The patch that this antibody covers on its target mixes greasy and aromatic side chains with acidic and polar ones. The target is an antitoxin from Bacteroidota, and the sequence shown may be one domain of it. Every structure and outcome described here is a model's prediction, and none has been measured in an experiment.

Target sequence: MDYKKNTSNFAVVNEAINSYVTNLNTASIFNFNKENNSFSDFFDNKMLVIQVIKKGLPYKIFNAIKKIIPFTEDEWANYLNISKKSLQRYSNDKNHLFKPIHTEKIIELAEVTNFGKDVFDSTEQFYLWLNTPLFVFNNLKPSELLQDSYGKELVMEELNRIEHGIFG

Starting antibody, heavy and light variable domains: VH: EVQLVESGGGLVQPGGSLRLSCAASGFTLSGKAMHWVRQAPGKGLEWVASIFISPSLAYYADSVKGRFTISADTSKNTAYLQMNSLRAEDTAVYYCARFIFDDDDDEDNRDYWGQGTLVTVSS VL: DIQMTQSPSSLSASVGDRVTITCRASQSILERFAWYQQKPGKAPKLLIYSATSLESGVPSRFSGSRSGTDFTLTISSLQPEDFATYYCQQQYSLPFTFGQGTKVEIK

A model of the two together, with the target as the first chain:
């Protein structure tokens, strides 16, 4: 069986996001394409992203995001600066909402990894790139830079350069 | 059936050049990483170079940077290792390989190694 | 570069013995780790990927485990075909690095 970029693995995330967004009081204020919403369309709607951060992300949507983004449970816990036990406890609370600071980090990581998976044809190359010290980052790994928002900006700029064939 | 077949090894004097080929069958190189790993006689395994196809990015061990060039020709389903300015310490069996990546559902996401091709650098 | 320190460098064992080989990474590599078996004149053969996952076709007497940066290959009951050299490899970052190898010899 051949796996494709537009496989059903994104359909679960898109449906979860669309359901959540449809239930927000502010959904009618923002231009969000419900019928063909991709994960990328969500990130392009910055006002919607801000509202989601303020309301807090439900665990079930985080769980759907985890299924399409190649971070391990250990990596997620480390980026969110919470214990693995806390993250496991949240998985048992179907009404859990992440605080704004954690929601923002989840969305940041999802945005970077979603774009990186578009830039690199293979998840293998992208994941390896994330963890390889690079000269452009003064021998820091892209994954180390993702700990904060300024580092995230640097990683996104380099991914954009790679996508457009500009090196250096 | 997936196969990787190396060729192009042989005896060469120091300072000489060789071009190794890794012909792939049973899968396409498009979108797939290929690696070269070498093993000096009686020694362990040493990664040499990797090529990723989309985007096309190449990576090298420090010991071969500036001397070796990895490339791929997707129309021939073949990866290459151009080895220039060869030294005695480059003497090894050279394997081409693919490594399994657990987070990839692709059917051809398996670990494959060629049989190896011997490169001997000696006066 | 991530150093992979493999121990022991060689061991002698009898058929039926339990054999344990360890590998330590110089920094965190999560589960991006593999065990290979190599027989003379042959290419390496994958045994364990992602630290604990058994490759298809590999006998169940082989198992892998991880504790932080310490990785262990266990052969529960050594068979005659298991006399070989074993290598660990990290697949977390470039350059990929291998342990120096463990030669398992018949006693």
């Amino acid at each position: 069986m051949d796996y494709k970029k537009n496989t059903s693995n994104f359909a679960v995330v898109n449906e979860a996001i669309n359901s959540y967004v449809t239930n927000l009081n502010t959904a009618s204020i923002f231009n969000f394409n419900k019928e063909n919403n991709s994960f990328s369309d969500f990130f392009d709607n910055k006002m919607l992203v801000i509202q989601v951060i303020k309301k807090g992300l439900p665990y079930k949507i985080f769980n759907a995001i985890k299924k399409i983004i190649p971070f391990t449970e250990d990596e997620w816990a480390n980026y969110l600066n919470i214990s693995k036990k806390s993250l496991q406890r949240y998985s048992n609370d179907k009404n859990h909402l992440f605080k704004p600071i954690h929601t923002e980090k989840i969305i940041e990581l999802a945005e970077v990894t979603n774009f990186g998976k578009d830039v690199f044809d293979s998840t293998e190359q992208f994941y390896l790139w994330l963890n390889t010290p690079l000269f452009v980052f003064n021998n820091l790994k892209p994954s180390e830079l993702l700990q904060d928002s300024y580092g995230k900006e640097l990683v996104m700029e380099e991914l954009n350069r790679i996508e457009h064939g500009i090196f250096g | 059936e997936v196969q990787l077949v190396e060729s192009g090894g042989g005896l060469v004097q120091p300072g000489g050049s060789l071009r190794l080929s890794c012909a792939a069958s049973g899968f396409t190189l498009s979108g797939k990483a290929m690696h070269w790993v070498r093993q000096a006689p009686g020694k362990g395994l040493e990664w040499v170079a990797s090529i990723f196809i989309s985007p096309s990015l190449a990576y090298y061990a420090d010991s071969v940077k500036g001397r070796f060039t990895i490339s791929a020709d997707t129309s021939k389903n073949t990866a290459y290792l151009q080895m220039n300015s060869l030294r005695a310490e480059d003497t090894a069996v050279y394997y081409c390989a693919r490594f399994i990546f657990d987070d990839d559902d692709d059917e051809d996401n398996r670990d494959y190694w060629g049989q190896g091709t011997l490169v001997t650098v000696s006066s | 570069d991530i150093q992979m320190t493999q121990s022991p460098s060689s061991l002698s064992a009898s058929v039926g013995d339990r054999v344990t080989i360890t590998c330590r990474a110089s920094q965190s590599i999560l589960e991006r780790f593999a065990w290979y078996q190599q027989k003379p004149g042959k290419a390496p053969k994958l045994l364990i990927y992602s630290a604990t996952s058994l490759e298809s076709g590999v006998p169940s007497r082989f198992s892998g485990s991880r504790s932080g940066t310490d990785f262990t290959l266990t052969i529960s009951s050594l068979q005659p075909e298991d006399f070989a050299t074993y290598y660990c490899q990290q697949q977390y970052s470039l350059p990929f690095t291998f342990g120096q190898g463990t030669k398992v010899e018949i006693k």

Residues are counted sequentially along each chain, not by an antibody numbering scheme. In the starting design, heavy Phe52, Pro55 and Leu57 pack against target residues that include Phe120, Leu128, Ile162 and Phe167. Heavy Ser54 hydrogen-bonds to target Asp121. Light Tyr92 and Leu94 reach target Asn131 and Thr132. This design is the first current lead.

## Light Q91L

Compared with the current lead, could you kindly tell me if the mutant with light Q91L, in CDR-L3, has improved predicted binding to the target?

Result: No, predicted binding has declined, and by a large margin, so the lead stays. Gln91 only grazes target Leu128, and Leu91 does the same. The losses are next door: light Tyr92 no longer hydrogen-bonds to target Asn131, nor the backbone of light Leu94 to target Thr132. Leucine lacks glutamine's polar group, which may leave the loop less well held.

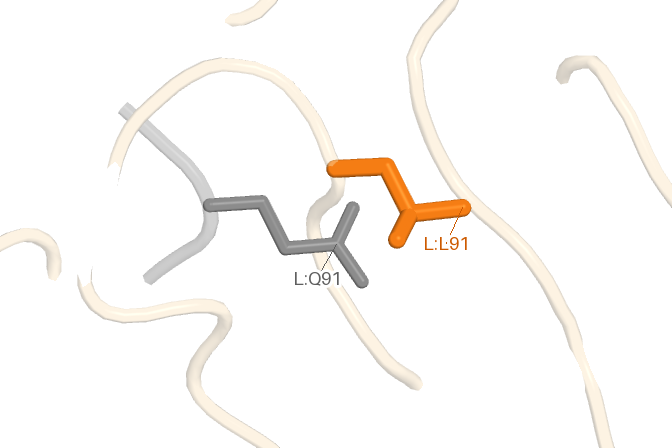
Light Q91L, with the old side chain in gray and the new one in orange; no target residue, which would be blue, is close enough to be drawn. In every panel, a dashed line is a polar contact in that particular model; the discussion ignores those that don't recur across predictions.

## Heavy D104S, light L30N and light Y92F

Is it true that combining heavy D104S (CDR-H3), light L30N (CDR-L1) and light Y92F (CDR-L3) would leave predicted binding unaffected?

Result: No, predicted binding would rise, and this mutant becomes the current lead. Light Asn30 packs on target Thr72, which Leu30 only grazed. Phe92 gives up Tyr92's hydrogen bond to target Asn131 but still packs there. Heavy Ser104 lightly touches target Lys5, where Asp104 had no steady contact. Heavy Phe52, Pro55 and Leu57 also gain packing, on target Phe120, Val119 and Ile162 respectively. Asparagine's polarity may suit the threonine, but the three mutations cannot be credited separately.

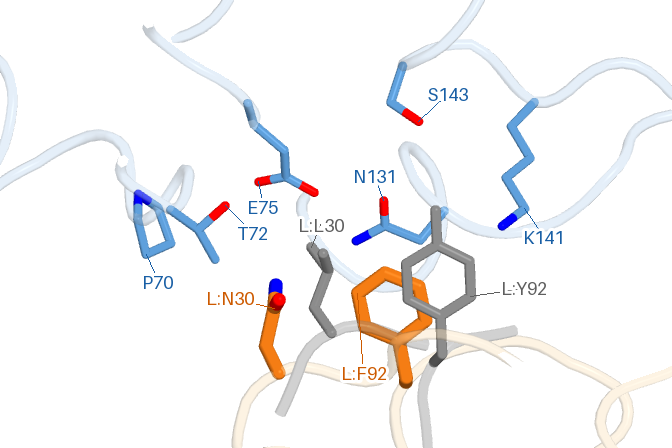
Light Y92F and L30N, with target Pro70, Thr72, Glu75, Asn131, Lys141 and Ser143.

## Light F96L

Briefly: light F96L, in CDR-L3, and predicted binding?

Result: Improves it, and the mutant becomes the current lead. Phe96 packs on target Leu128, while Leu96 only grazes it. The gains are on the heavy chain: the backbones of Gly31 and Ala33 hydrogen-bond to target Ser122 and Glu124, and Lys32 packs on Glu124. The smaller leucine may let the heavy chain settle more favorably.

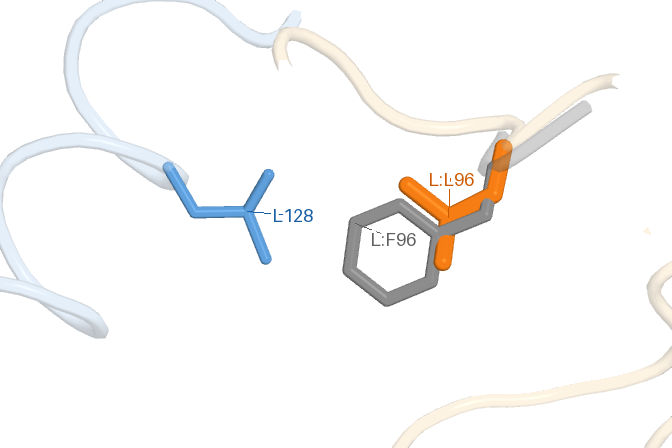
Light F96L beside target Leu128.

## Heavy P55T and light F92P

Compared with the current lead, does the mutant pairing heavy P55T (CDR-H2) with light F92P (CDR-L3) have improved predicted binding?

Result: No, predicted binding has declined greatly, and the lead stays. Heavy Pro55 packs on target Val119, Phe120 and Ile162; Thr55 trades Val119 for Ile166. Light Phe92 packs on target Asn131, whereas Pro92 offers it a backbone hydrogen bond. The whole pose shifts, and heavy Ala33 and Ser54 lose their backbone hydrogen bonds to target Glu124 and Asp121. Losing the aromatic ring at light 92 may contribute, though the pair does not isolate it.

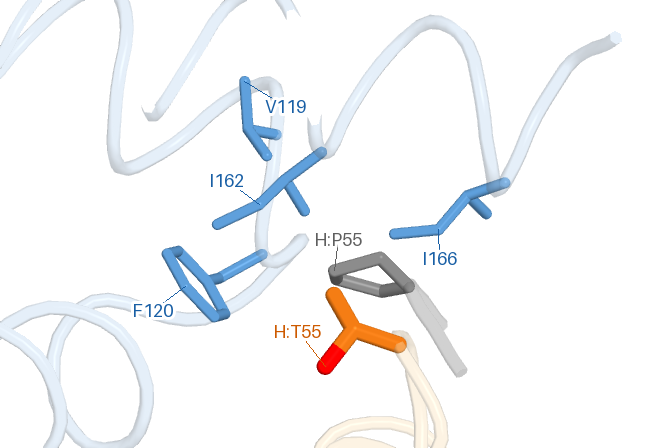
Heavy P55T, with target Val119, Phe120, Ile162 and Ile166.

## Heavy P55R

Is it true that heavy P55R, alone in CDR-H2, would leave predicted binding unaffected?

Result: Yes, essentially unaffected, so the lead keeps Pro55. Arg55 gives up packing on target Phe120 but keeps Val119 and Ile162, adds Glu163, and its side chain hydrogen-bonds to the backbone of Val119 and Glu163. Heavy Ser54 loses its backbone hydrogen bond to target Asp121. The long, polar arginine probably gains about as much as it costs.

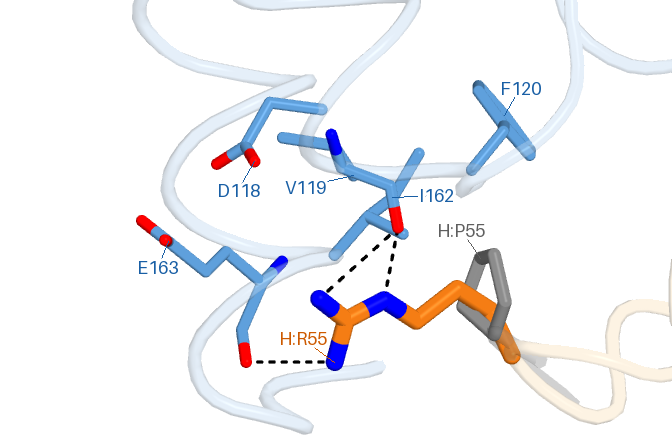
Heavy P55R, with target Asp118, Val119, Phe120, Ile162 and Glu163.

## Heavy A33D and light N30K

Briefly: heavy A33D (CDR-H1) with light N30K (CDR-L1), and predicted binding?

Result: Impairs it badly, and the lead stays. The backbone of heavy Ala33 hydrogen-bonds to target Glu124; Asp33 has no steady contact. Light Asn30 packs on target Thr72 and hydrogen-bonds to Glu75 and Tyr127, while Lys30 swaps these for packing and a salt bridge at Glu75. Heavy Phe52 also loses target Phe120. An acidic residue at heavy 33 is probably unwelcome near Glu124, as like charges repel, but the two mutations are not separated.

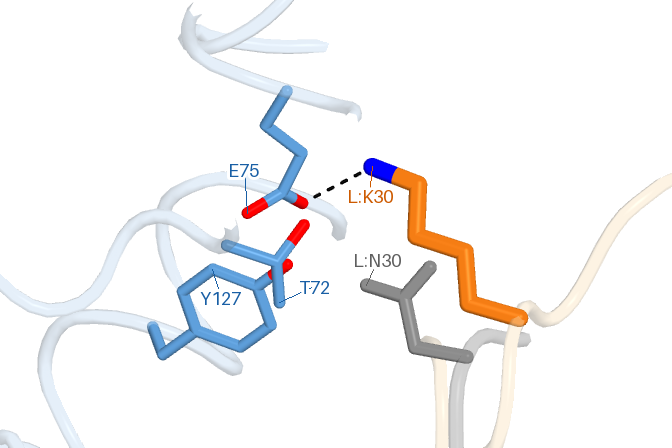
Light N30K, with target Thr72, Glu75 and Tyr127.

## Heavy F52L and light F92T

Compared with the current lead, could you say whether the mutant with heavy F52L (CDR-H2) and light F92T (CDR-L3) has improved predicted binding?

Result: No, predicted binding has declined, and the lead stays. The direct contacts hardly change: Leu52 still packs on target Phe120, Gln125 and Leu128, and Thr92 on Asn131. Around them, heavy Ala33 and Ser54 lose backbone hydrogen bonds to target Glu124 and Asp121, while Gly31 and Ile53 gain them to Gln125. Both mutations remove an aromatic ring, which may weaken the packing even where the partners stay the same.

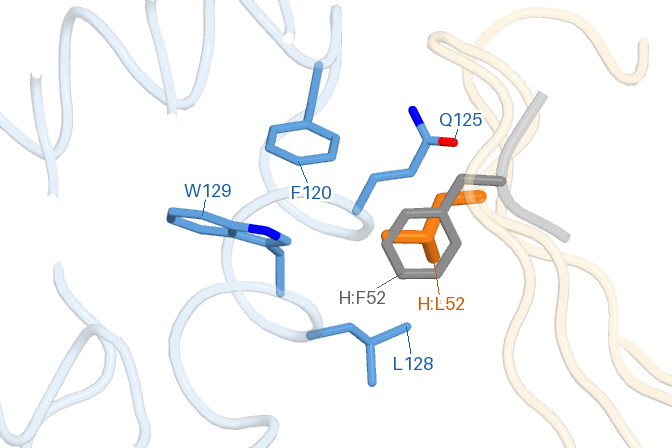
Heavy F52L, with target Phe120, Gln125, Leu128 and Trp129.

## Heavy F52I

Is it true that heavy F52I, on its own, would leave predicted binding unaffected?

Result: No, predicted binding would drop, and the lead stays. Ile52 keeps target Phe120 and Gln125 but loses the packing on Leu128 that Phe52 provides. The backbone hydrogen bonds from heavy Ala33 and Ser54 disappear here too. With no second mutation to share the blame, the likely reason is that isoleucine is smaller than phenylalanine and covers less.

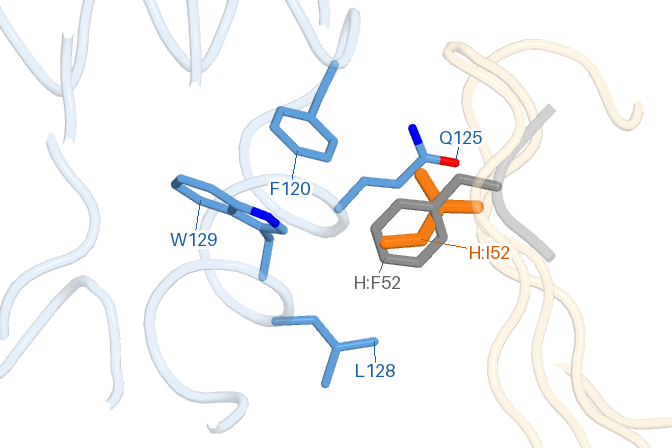
Heavy F52I, with target Phe120, Gln125, Leu128 and Trp129.

## Heavy A33M and heavy D105G

Briefly: heavy A33M (CDR-H1) with heavy D105G (CDR-H3), and predicted binding?

Result: Improves it, and this mutant becomes the current lead. Met33 packs on target Gln125 and Leu128, replacing Ala33's backbone hydrogen bond to Glu124. Gly105 grazes target Lys5, where Asp105 had no steady contact. The pose shifts: the backbone of heavy Gly31 now bonds to Gln125 instead of Ser122, and heavy Phe52 adds packing on Trp129. Methionine's longer, greasy side chain plausibly suits Leu128, though D105G shares any credit.

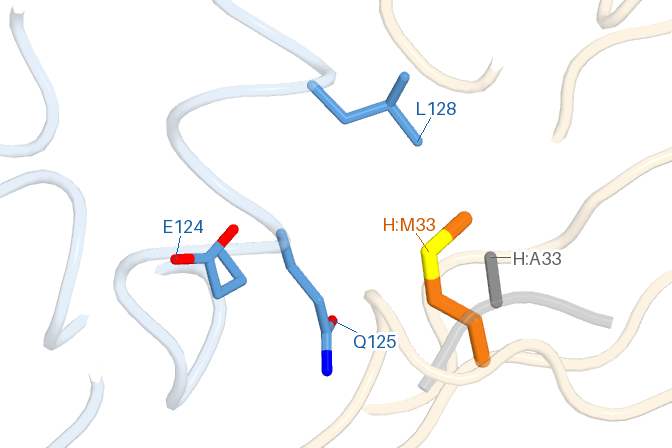
Heavy A33M, with target Glu124, Gln125 and Leu128.

## Heavy S54Y

Compared with the current lead, does the heavy S54Y mutant, changed in CDR-H2, have improved predicted binding?

Result: No, predicted binding is on a par, and the lead keeps Ser54. Ser54 hydrogen-bonds to target Asp121 and packs on it. Tyr54 loses the hydrogen bond, still packs on Asp121 and adds Val119. The larger aromatic surface may make up for the lost bond.

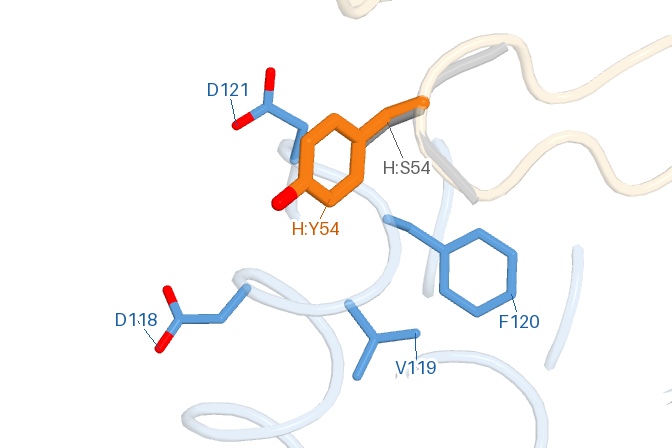
Heavy S54Y, with target Asp118, Val119, Phe120 and Asp121.

## Heavy I100L

Is it true that heavy I100L, in CDR-H3, would leave predicted binding unaffected?

Result: Yes, essentially unaffected, and the lead stays. Neither Ile100 nor Leu100 has a steady contact with the target. The backbone of heavy Asp102 gains a hydrogen bond to target Gln125, with no visible benefit. Isoleucine and leucine are alike in size and greasiness, so a small effect is unsurprising.

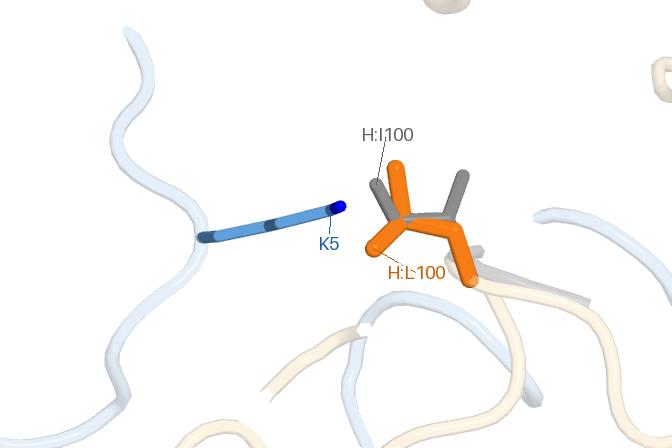
Heavy I100L, with target Lys5.

## Heavy F52K, light F92Y and light L94D

Briefly: heavy F52K (CDR-H2) with light F92Y and light L94D (both CDR-L3), and predicted binding?

Result: Impairs it severely, and the lead stays. The model cannot place this mutant reliably, so only the old contacts can be read. Heavy Phe52 packs on target Phe120, Gln125, Leu128 and Trp129; light Phe92 on Tyr127 and Asn131; and light Leu94 on Leu128 and Thr132, with a backbone hydrogen bond to Thr132. Charged lysine and aspartate are probably poor replacements for side chains packed on Leu128, but the trio assigns no individual blame.

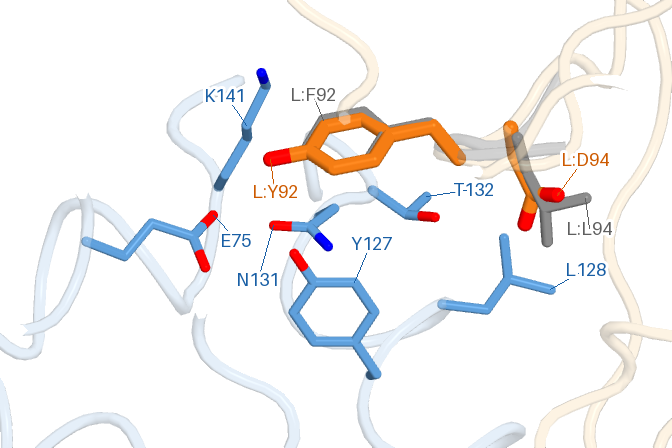
Light F92Y and L94D laid onto the earlier design's pose, with target Glu75, Tyr127, Leu128, Asn131, Thr132 and Lys141.

## Heavy G31K

Compared with the current lead, is predicted binding improved in the heavy G31K mutant, changed in CDR-H1?

Result: No, predicted binding is on a par, and the lead keeps Gly31. Lys31 retains the backbone hydrogen bond to target Gln125 and adds packing on Asp121. In exchange, heavy Ser54 stops packing on Asp121 and heavy Tyr59 on Thr132. Lysine's positive charge should suit the aspartate, but the losses may cancel that gain.

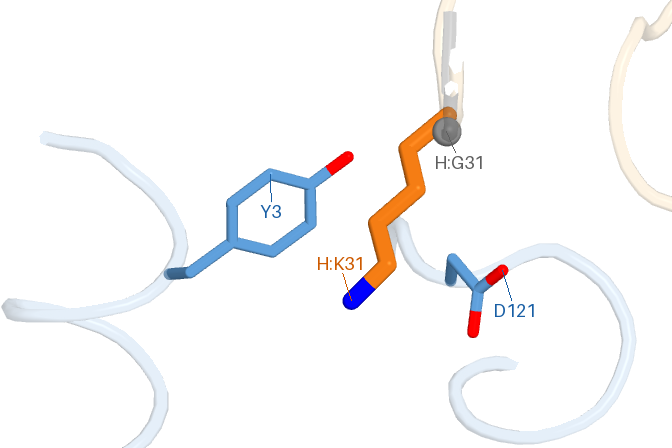
Heavy G31K, with target Tyr3 and Asp121.

## Heavy S54L and light R32Q

Is it true that heavy S54L (CDR-H2) together with light R32Q (CDR-L1) would leave predicted binding unaffected?

Result: No, predicted binding would drop, and the lead stays. Leu54 loses Ser54's hydrogen bond and packing at target Asp121, and only grazes Val119, Phe120 and Gln125. Light Arg32 forms a salt bridge with target Glu124 and packs on Tyr127; Gln32 keeps only the packing. Both replacements give up polar or charged partnerships with acidic residues, a likely cost that cannot be divided between them.

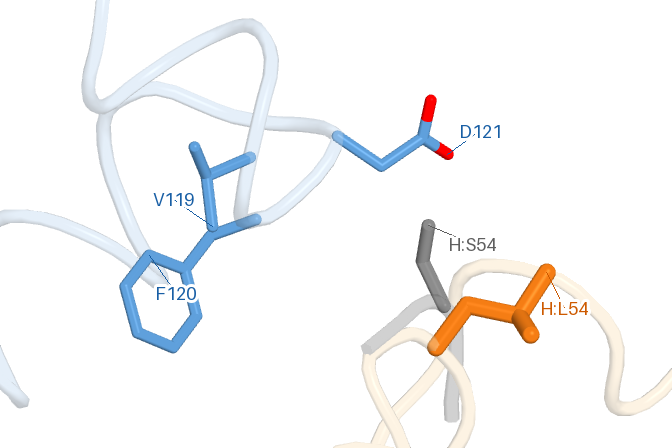
Heavy S54L, with target Val119, Phe120 and Asp121.

## Heavy Y59P, light S93P and light L94I

Briefly: heavy Y59P (CDR-H2) with light S93P and light L94I (both CDR-L3), and predicted binding?

Result: Impairs it severely, and the lead stays. Again the model gives no dependable placement for the new side chains. Heavy Tyr59 hydrogen-bonds to target Trp129 and packs on Thr132 and Leu134. Light Ser93's side chain hydrogen-bonds to the backbone of Asn131, and light Leu94 packs on Leu128 and Thr132. Proline has no hydroxyl to replace those of tyrosine and serine, which may matter, but the three effects remain entangled.

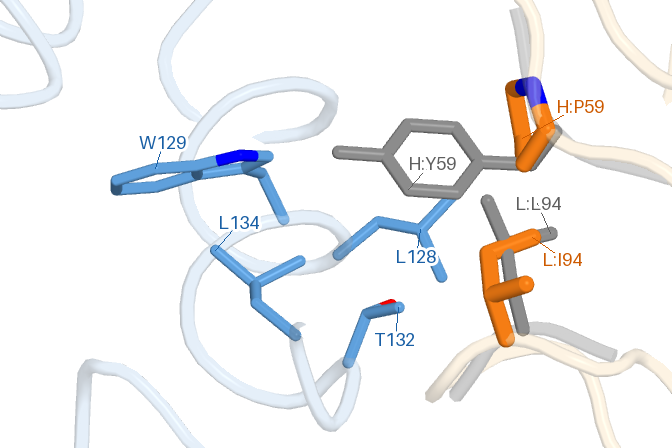
Light L94I and heavy Y59P laid onto the earlier design's pose, with target Leu128, Trp129, Thr132 and Leu134.

## Heavy D103L, light N30R and light L96A

Compared with the current lead, does the mutant with heavy D103L (CDR-H3), light N30R (CDR-L1) and light L96A (CDR-L3) have improved predicted binding?

Result: No, predicted binding has declined, and the lead stays. Heavy Asp103's backbone hydrogen bond to target Ser122 is gone, and Leu103 merely grazes Glu124. Light Arg30 keeps packing on Thr72, forms a salt bridge with Glu75 and hydrogen-bonds to the backbone of Pro70, but loses Asn30's hydrogen bond to Tyr127. Light Ala96 is probably too small to keep Leu96's slight touch on Leu128. Which change costs most is unclear.

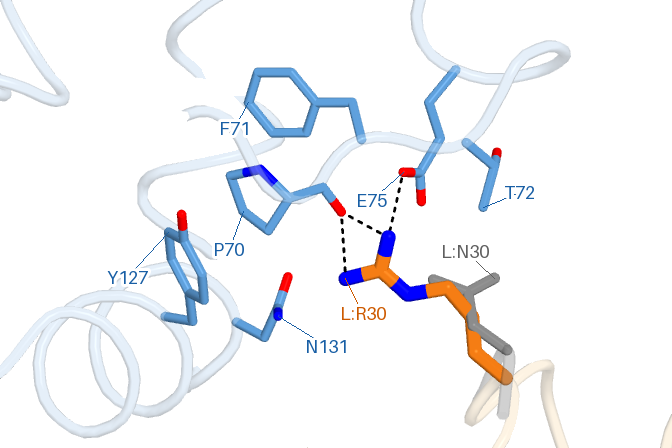
Light N30R, with target Pro70, Phe71, Thr72, Glu75, Tyr127 and Asn131.

## Which design leads at the end?

The best design overall is the mutant that introduced heavy A33M and D105G. It also carries heavy D104S and light L30N, Y92F and F96L, and its predicted binding is far better than the starting design's.

Final antibody, heavy and light variable domains: VH: EVQLVESGGGLVQPGGSLRLSCAASGFTLSGKMMHWVRQAPGKGLEWVASIFISPSLAYYADSVKGRFTISADTSKNTAYLQMNSLRAEDTAVYYCARFIFDDSGDEDNRDYWGQGTLVTVSS VL: DIQMTQSPSSLSASVGDRVTITCRASQSINERFAWYQQKPGKAPKLLIYSATSLESGVPSRFSGSRSGTDFTLTISSLQPEDFATYYCQQQFSLPLTFGQGTKVEIK

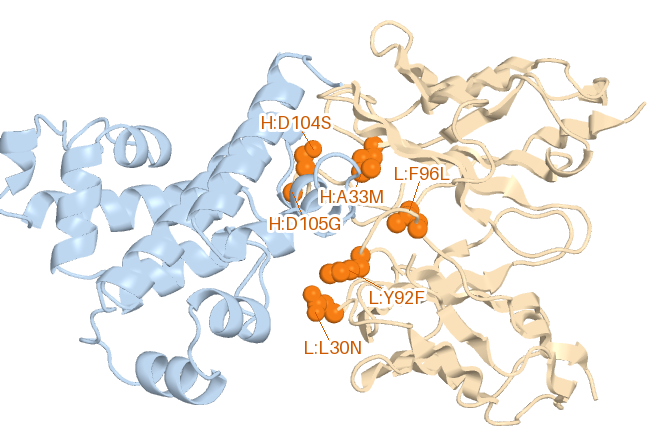
The whole final complex, with the target in pale blue, the binder in pale orange and the side chains that differ from the start as orange spheres.

## What does this target want from a binder?

The predictions favor a greasy, aromatic center. Heavy 52 wants phenylalanine to cover target Phe120, Gln125, Leu128 and Trp129: isoleucine alone is worse, and leucine and lysine appear only in losing combinations. Heavy 33 seems to suit methionine, while aspartate, near Glu124, looks best avoided; neither was tried alone. Heavy 55 accepts proline or arginine, and heavy 54 serine or tyrosine. Heavy 31 tolerates glycine or lysine, as its backbone makes the contact with Gln125.

On the light chain, the predictions favor keeping glutamine at 91 and leucine, rather than phenylalanine, at 96. An aromatic residue at 92 and leucine at 94 look sensible, though their replacements were tested only in combinations. Asparagine at 30 belongs to the best design, whereas lysine and arginine there came in losing groups despite their salt bridges to Glu75. Arg32 is worth keeping for its salt bridge to Glu124.

The broad caution is to avoid shrinking the central aromatic residue, placing acid near Glu124, or counting a new salt bridge as a gain without asking what it replaces.